Client: The target is large ribosomal subunit protein mL53 from Aspidochirotida.

Target sequence: MAKRAFEQVSLQFVKQIRLQFCPWEKSAKETRSFFSIIATNKVRETNPNCKFKTEVKHDGSTPQVLIEFDDGKKLLFKSEHLMCKEMVQKFTAIQQQKVAGAVNGGP

Starting nanobody, numbered sequentially along the chain: EVQLVESGGGVVQPGGSLRLSCVASRITLSGRWMAWYRQTPGNQRDWLATIPADDLTSYADSVKGRFTVSRDNAKNTVYLQMNSLRPEDTALYYCRDLDDHYWGQGTLVTVSS

Folding the sequences together gives this model.
Amino acid sequence: MAKRAFEQVSLQFVKQIRLQFCPWEKSAKETRSFFSIIATNKVRETNPNCKFKTEVKHDGSTPQVLIEFDDGKKLLFKSEHLMCKEMVQKFTAIQQQKVAGAVNGGP
Amino acid sequence: EVQLVESGGGVVQPGGSLRLSCVASRITLSGRWMAWYRQTPGNQRDWLATIPADDLTSYADSVKGRFTVSRDNAKNTVYLQMNSLRPEDTALYYCRDLDDHYWGQGTLVTVSS
Repeated sequence: MAKRAFEQVSLQFVKQIRLQFCPWEKSAKETRSFFSIIATNKVRETNPNCKFKTEVKHDGSTPQVLIEFDDGKKLLFKSEHLMCKEMVQKFTAIQQQKVAGAVNGGP
Repeated sequence: EVQLVESGGGVVQPGGSLRLSCVASRITLSGRWMAWYRQTPGNQRDWLATIPADDLTSYADSVKGRFTVSRDNAKNTVYLQMNSLRPEDTALYYCRDLDDHYWGQGTLVTVSS
């Protein structure tokens, strides 16, 4: 688990998540693990409108995850050198900032 | 020693169906990303389908709509359901563990009249 065992990942304010990886690249394993955590049924229920796309490549390209938020801003993990827990922590921090902005009525 | 063992191959007429099985030993398939490939003589192994830990499966265009990958974690098994088989589907079929890169020995599928 890349996240503390009892904390829930949320997709609130997330529009789309796109995974791209090459199966021949060893570095894609942590990226696949991150995607598996955020794509569970329980996490998807936090925002049923969030779209998930997976692109499997065979050209040796390094893995990446592109996350688009409802406000049009994007988070790109070029995840060749990232651990799954680092990606979960960074994603969650940004997503929680979006929630805090919405609650405080920020324009 | 980790082993992936494919089975269910055989000879089938065009338009027919087969279900391939991939049984793992000495690793647990639950939570692992698994994939199916096939190979004809003299060619590289072609990717067919990927099954992640969840139901967000993906398929090569050549088999989309005809092949379905699934898993049964209680049996430590991944399946490939192949429908509407064509002569060009004749190949040696492999399952693969994408996380630690294990391969099976393959099961032969022959589609011919």

Consultant: All structures and effects on binding here are a model's predictions, plausible estimates rather than measurements.

Client: What happens with W33F, T50P and D99E in the nanobody?

Consultant: This candidate is predicted to be damaging, with no reliable pose. In the starting design, our reference, Trp33 of CDR1 lies against the target's Leu19, Phe21, Arg32 and Phe35 and hydrogen-bonds to its Ser36 and Arg32 backbone. Phenylalanine lacks that donor, proline may distort the strand at binder position 50, and glutamate lengthens a salt-bridging side chain. Any could contribute.

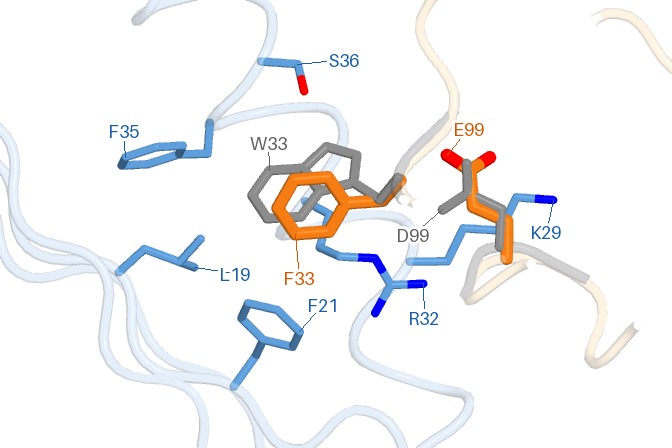
W33F and D99E overlaid on the reference pose near target Phe21, Arg32 and Phe35, with old side chains gray, new ones orange and target residues blue. These views use one predicted model apiece and draw its polar contacts as dashes; the discussion ignores those that don't recur across predictions.

Client: How about L56R, R96K and H101N?

Consultant: Together they are predicted to be damaging, and the placement becomes uncertain. In the reference, Leu56 of CDR2 rests on the target's Phe35 and Phe52, a greasy patch that probably disfavors a charge. In CDR3, Arg96 meets target Pro23 and Trp24, and His101 meets target Lys26. The effects cannot be separated.

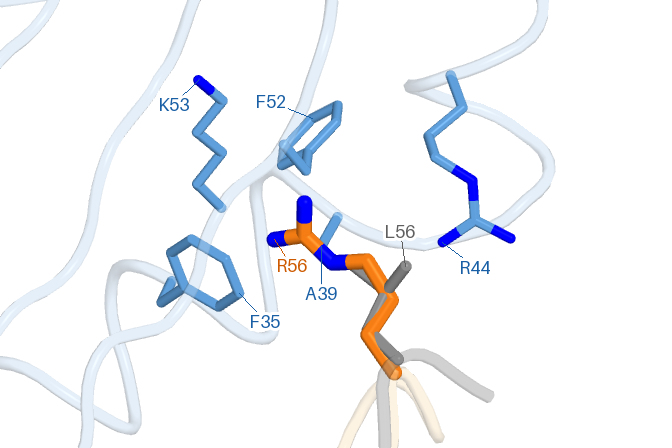
L56R overlaid on the reference pose near target Phe35, Arg44 and Phe52.

Client: And S58Y with D99A and H101D?

Consultant: The prediction is again damaging, without a trustworthy pose. The binder's Ser58 only grazes target Thr54 and Val56, and tyrosine needs much more room. Alanine cannot make the binder's Asp99 salt bridge to target Arg32, and an acid replacing His101, beside target Lys26, does not rescue the candidate.

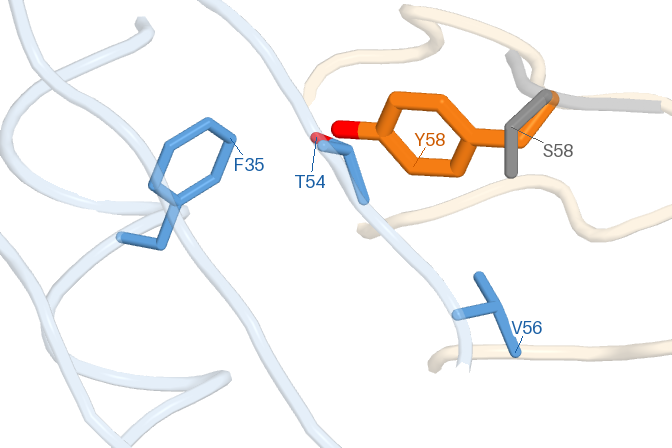
S58Y overlaid on the reference pose near target Thr54 and Val56.

Client: What about D55G, L56A and D99G?

Consultant: These too are predicted to be damaging, leaving no dependable pose. They remove the acids that pair with target Arg44 and Arg32 and shorten the side chain covering target Phe35 and Phe52. The glycines may also loosen the binder's loops.

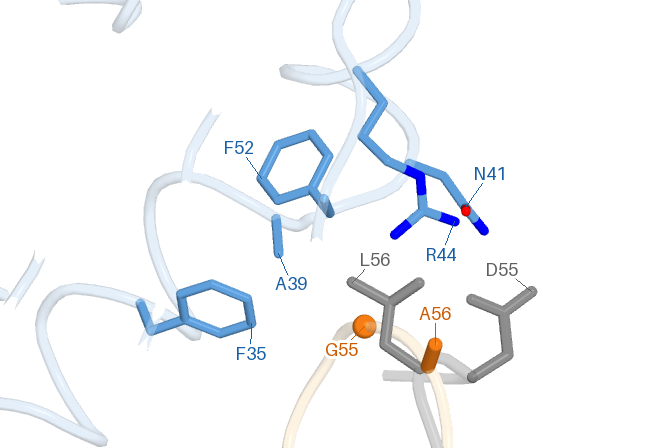
L56A and D55G overlaid on the reference pose near target Phe35, Arg44 and Phe52.

Client: Suppose we combine D99E and H101Y?

Consultant: The pair is predicted to be damaging. In the reference, these CDR3 positions meet the target's Lys29, Arg32 and Lys26. The acid is retained and both side chains grow, but with no convincing pose, I cannot say which matters.

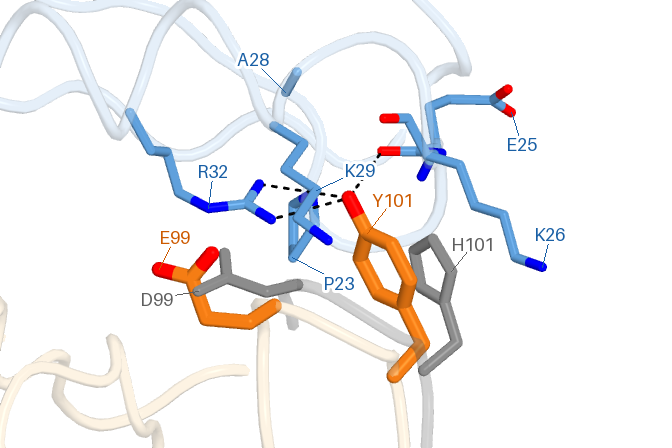
H101Y and D99E near target Lys26, Lys29 and Arg32.

Client: What does D99T do alone?

Consultant: Even alone it is predicted to be damaging, and the pose becomes unreliable. The binder's Asp99 leans on target Lys29 and pairs with target Arg32. Neutral, branched threonine cannot form that salt bridge, which suggests the acid helps hold the starting design in place.

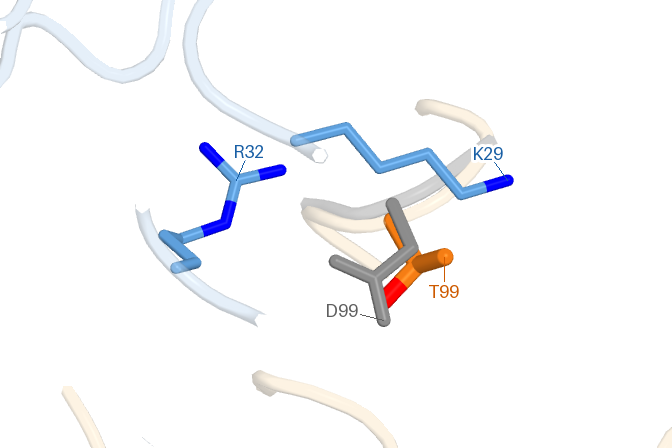
D99T overlaid on the reference pose near target Lys29 and Arg32.

Client: And R96Y?

Consultant: That mutation is predicted to be strongly advantageous and gives us a new reference. The binder's Arg96 hydrogen-bonds to the target's Pro23 backbone and lies against its Trp24. Tyrosine gives up the bond here but keeps the Trp24 contact, while binder Tyr37 gains contact with target His58, and binder Leu98 with target Arg32. A neutral aromatic ring probably suits the tryptophan and lets neighboring residues settle closer.

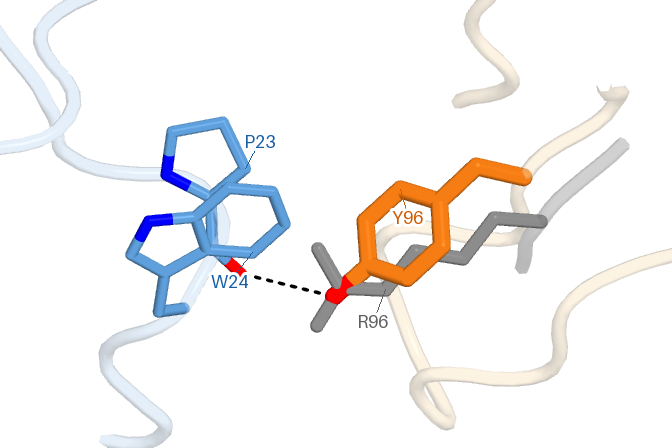
R96Y near target Pro23 and Trp24.

Client: What do T50I, D54A and L98I add?

Consultant: This candidate is predicted to be advantageous, so all three carry forward. The binder's Ile50 presses on target Phe21 and Val56, where threonine only brushed Val56. Its Ala54 trades a hydrogen bond to the target's Thr40 backbone for contact with Ala39. Its Ile98 stays on target Pro23 and Arg32 but loses Phe21 and a backbone hydrogen bond to Arg32.

Elsewhere, binder Tyr37 gains a hydrogen bond to target Trp24, binder Tyr96 reaches target Pro23, and binder Asp100 loses its salt bridge to target Lys29. Better nonpolar fit may outweigh the polar losses, though no single mutation can take the credit.

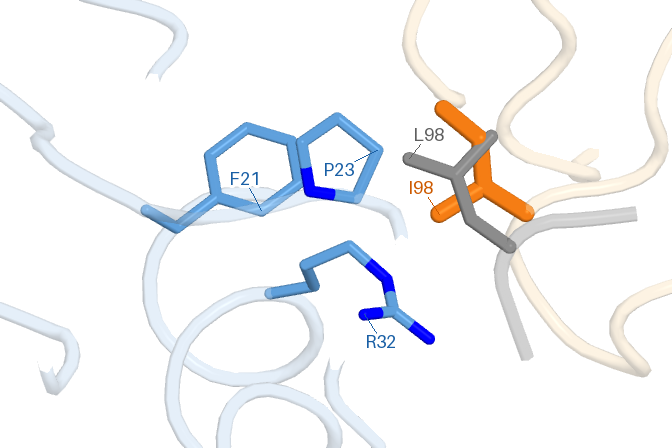
L98I near target Phe21, Pro23 and Arg32.

Client: How does I50V fare?

Consultant: It is predicted to be tolerated, with no real change, and the reference keeps Ile50. The shorter valine loses target Phe21 and only skims target Val56, so isoleucine's extra reach appears dispensable.

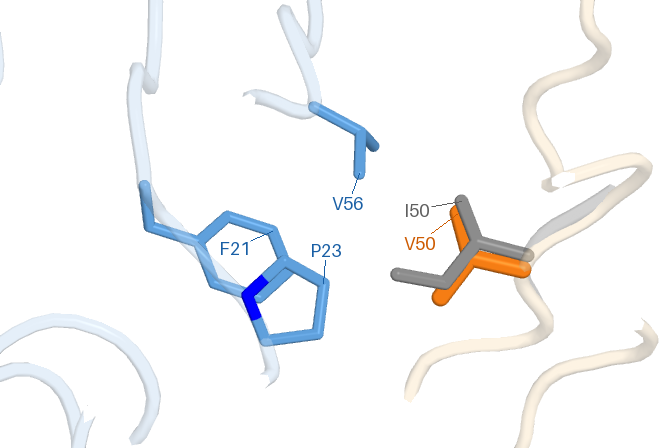
I50V near target Phe21 and Val56.

Client: What about P52S and A54N?

Consultant: The pair is predicted to be advantageous and joins the reference. Binder position 52 makes no lasting target contact either way, and Asn54 sits on target Ala39 as alanine does. The changes come nearby: binder Ser58 hydrogen-bonds to the target's Thr54 backbone, binder Ile98 reaches target Phe21, and binder Leu56 loses a contact with target Arg44. CDR2 may be settling differently, through either mutation or both.

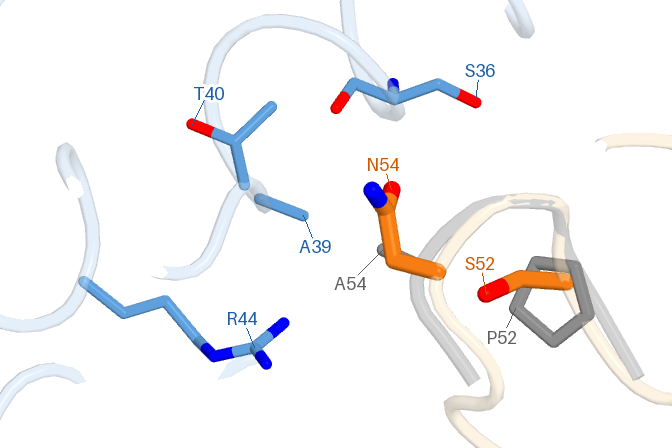
A54N and P52S near target Ser36, Ala39 and Thr40.

Client: And N54E, Y96R and I98L together?

Consultant: They are predicted to be severely damaging. The binder's Glu54 spreads from target Ala39 onto Ser36 and Thr40, but its Arg96 keeps only target Trp24, losing the Pro23 contact and backbone hydrogen bond that tyrosine makes in this reference. Its Leu98 swaps side-chain contacts with target Phe21, Pro23 and Arg32 for a backbone bond to Arg32. Binder Tyr37 also loses target His58 and its bond to Trp24. Undoing R96Y plausibly accounts for part of the damage.

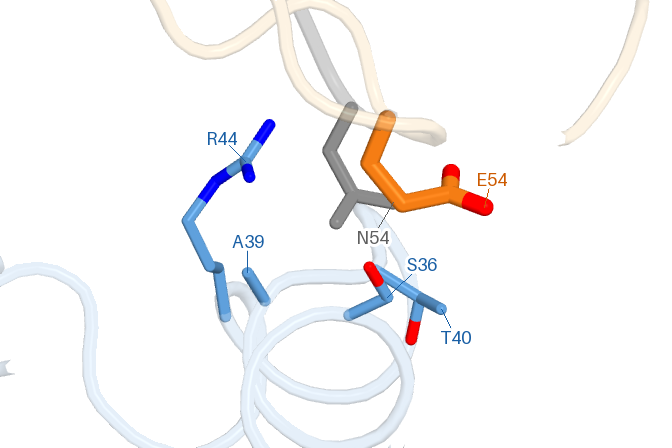
N54E near target Ser36, Ala39 and Thr40.

Client: What does D99E do by itself on this reference?

Consultant: Here it is predicted to be tolerated, with essentially no effect, so Asp99 stays. Either acid forms the salt bridge with target Arg32, suggesting that charge matters more than length. The earlier candidates containing it had other mutations and a different reference.

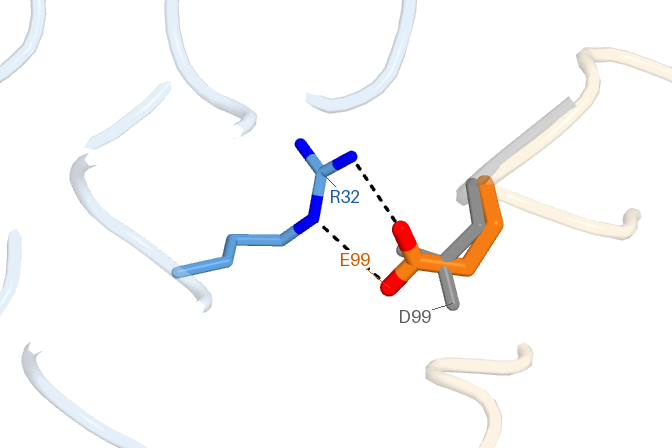
D99E near target Arg32.

Client: How about N54D with Y96H?

Consultant: That combination is predicted to be damaging. The binder's Asp54 keeps target Ala39 and adds Thr40, but its His96 holds only target Trp24 and lets go of Pro23. Binder Tyr37 loses its bond to target Trp24, Ile98 loses target Phe21, and His101 loses target Lys26. The smaller ring may support this region less well.

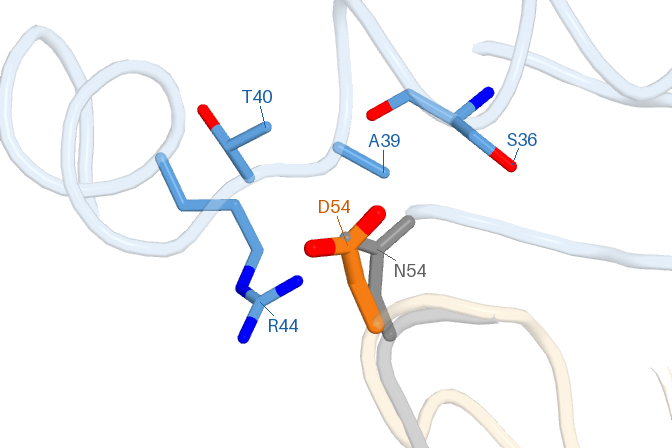
N54D near target Ala39 and Thr40.

Client: And N54D alone?

Consultant: It is predicted to be damaging by itself, so histidine need not explain the previous result. Both side chains touch target Ala39, and the contacts do not account for the difference. Since their shapes are so alike, the cost may lie in drawing a charged group out of water.

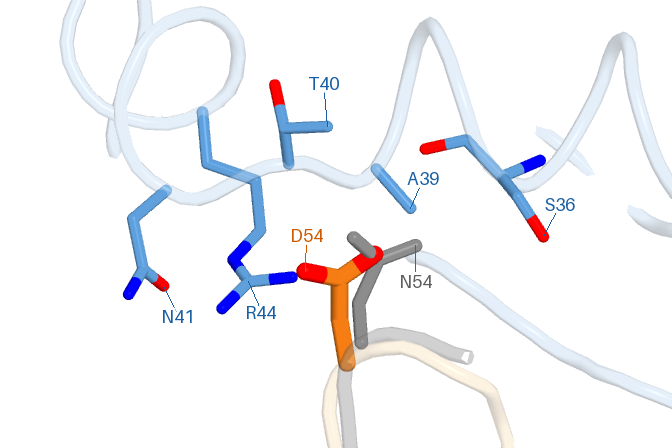
N54D near target Ser36, Ala39 and Thr40.

Client: What happens with N54G and I98L?

Consultant: A heavily damaging effect is predicted. The binder's Gly54 loses target Ala39, while its Leu98 keeps target Phe21, Pro23 and Arg32 and adds a backbone hydrogen bond to Arg32. The lost contact and a floppier CDR2 are plausible causes, though leucine is not cleared.

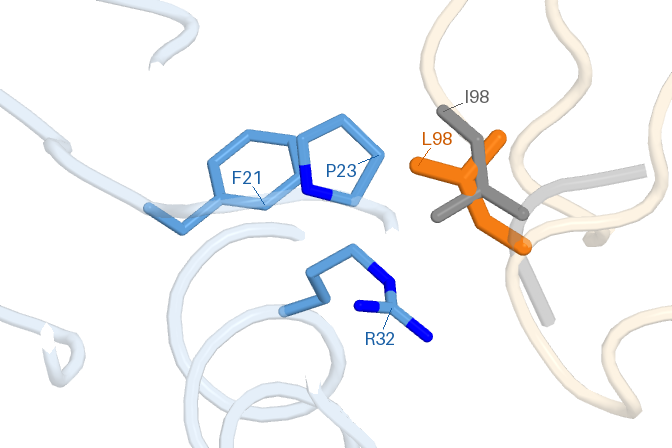
I98L near target Phe21, Pro23 and Arg32.

Client: And I50A with L56D?

Consultant: The candidate is predicted to be damaging. The binder's Ala50 no longer reaches target Phe21 or Val56, and its Asp56 abandons target Phe35 and Phe52 for a salt bridge with Arg44. Binder Trp103 also loses target Trp24. The new bridge, a Trp33 contact with target Thr54 and an Ile98 backbone bond to target Arg32 apparently cannot repay the lost hydrophobic cover.

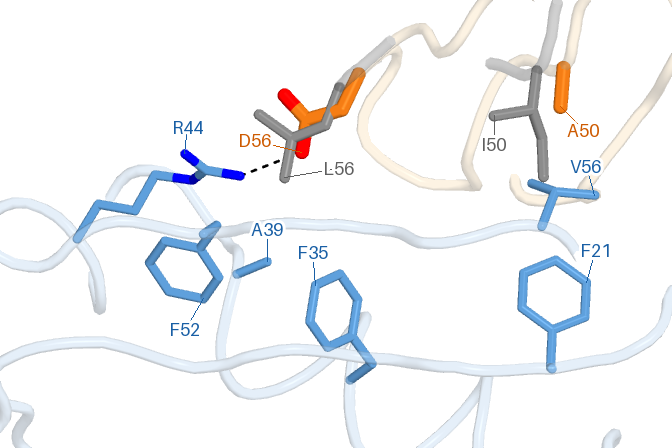
L56D and I50A near target Phe21, Phe35, Arg44 and Phe52.

Client: What about N54D, I98L and H101G?

Consultant: These are predicted to be damaging, as N54D is alone. The binder's Asp54 stays on target Ala39 and its Leu98 adds the backbone bond to target Arg32, but its Gly101 loses target Lys26. Binder Tyr96 parts from target Pro23, and binder Tyr37 loses its bond to target Trp24, hinting that CDR3 shifts.

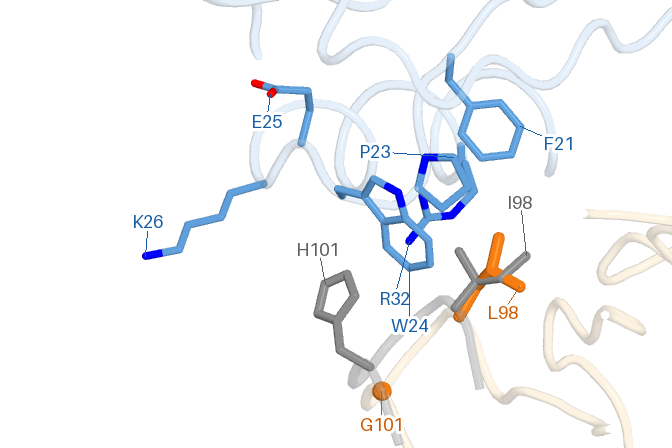
I98L and H101G near target Pro23, Trp24, Lys26 and Arg32.

Client: Which design comes out best overall?

Consultant: The reference carrying T50I, P52S, D54N, R96Y and L98I. It is predicted to be far better than the start, with a confidently modelled interface.

Final sequence: EVQLVESGGGVVQPGGSLRLSCVASRITLSGRWMAWYRQTPGNQRDWLAIISANDLTSYADSVKGRFTVSRDNAKNTVYLQMNSLRPEDTALYYCYDIDDHYWGQGTLVTVSS

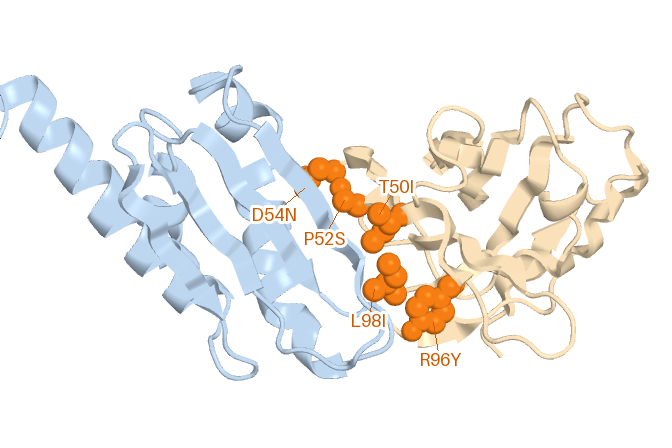
The whole final complex, with the target pale blue, the binder pale orange and side chains that differ from the start as orange spheres.

Client: So what does this target want from a binder?

Consultant: The predictions favor aromatic and aliphatic cover, edged with polar contacts. The clearest gain is binder Tyr96 at target Pro23 and Trp24, with framework Tyr37 and Trp103 also meeting Trp24. Binder Trp33 covers target Leu19, Phe21, Arg32 and Phe35, and binder Trp47 meets target Val56 and His58, though neither is varied alone.

Around these, they favor isoleucine or valine at binder position 50, leucine at 56 against target Phe35 and Phe52, and isoleucine at 98, the last two on evidence from combined mutations. Binder position 99 suits either acid, facing target Arg32, while 54 prefers neutral asparagine to aspartate beside target Ala39.

They discourage removing the acid at 99 or returning to arginine at 96. Less certainly, they disfavor a charge at 56, glycine or glutamate at 54, and trading hydrophobic cover for a salt bridge.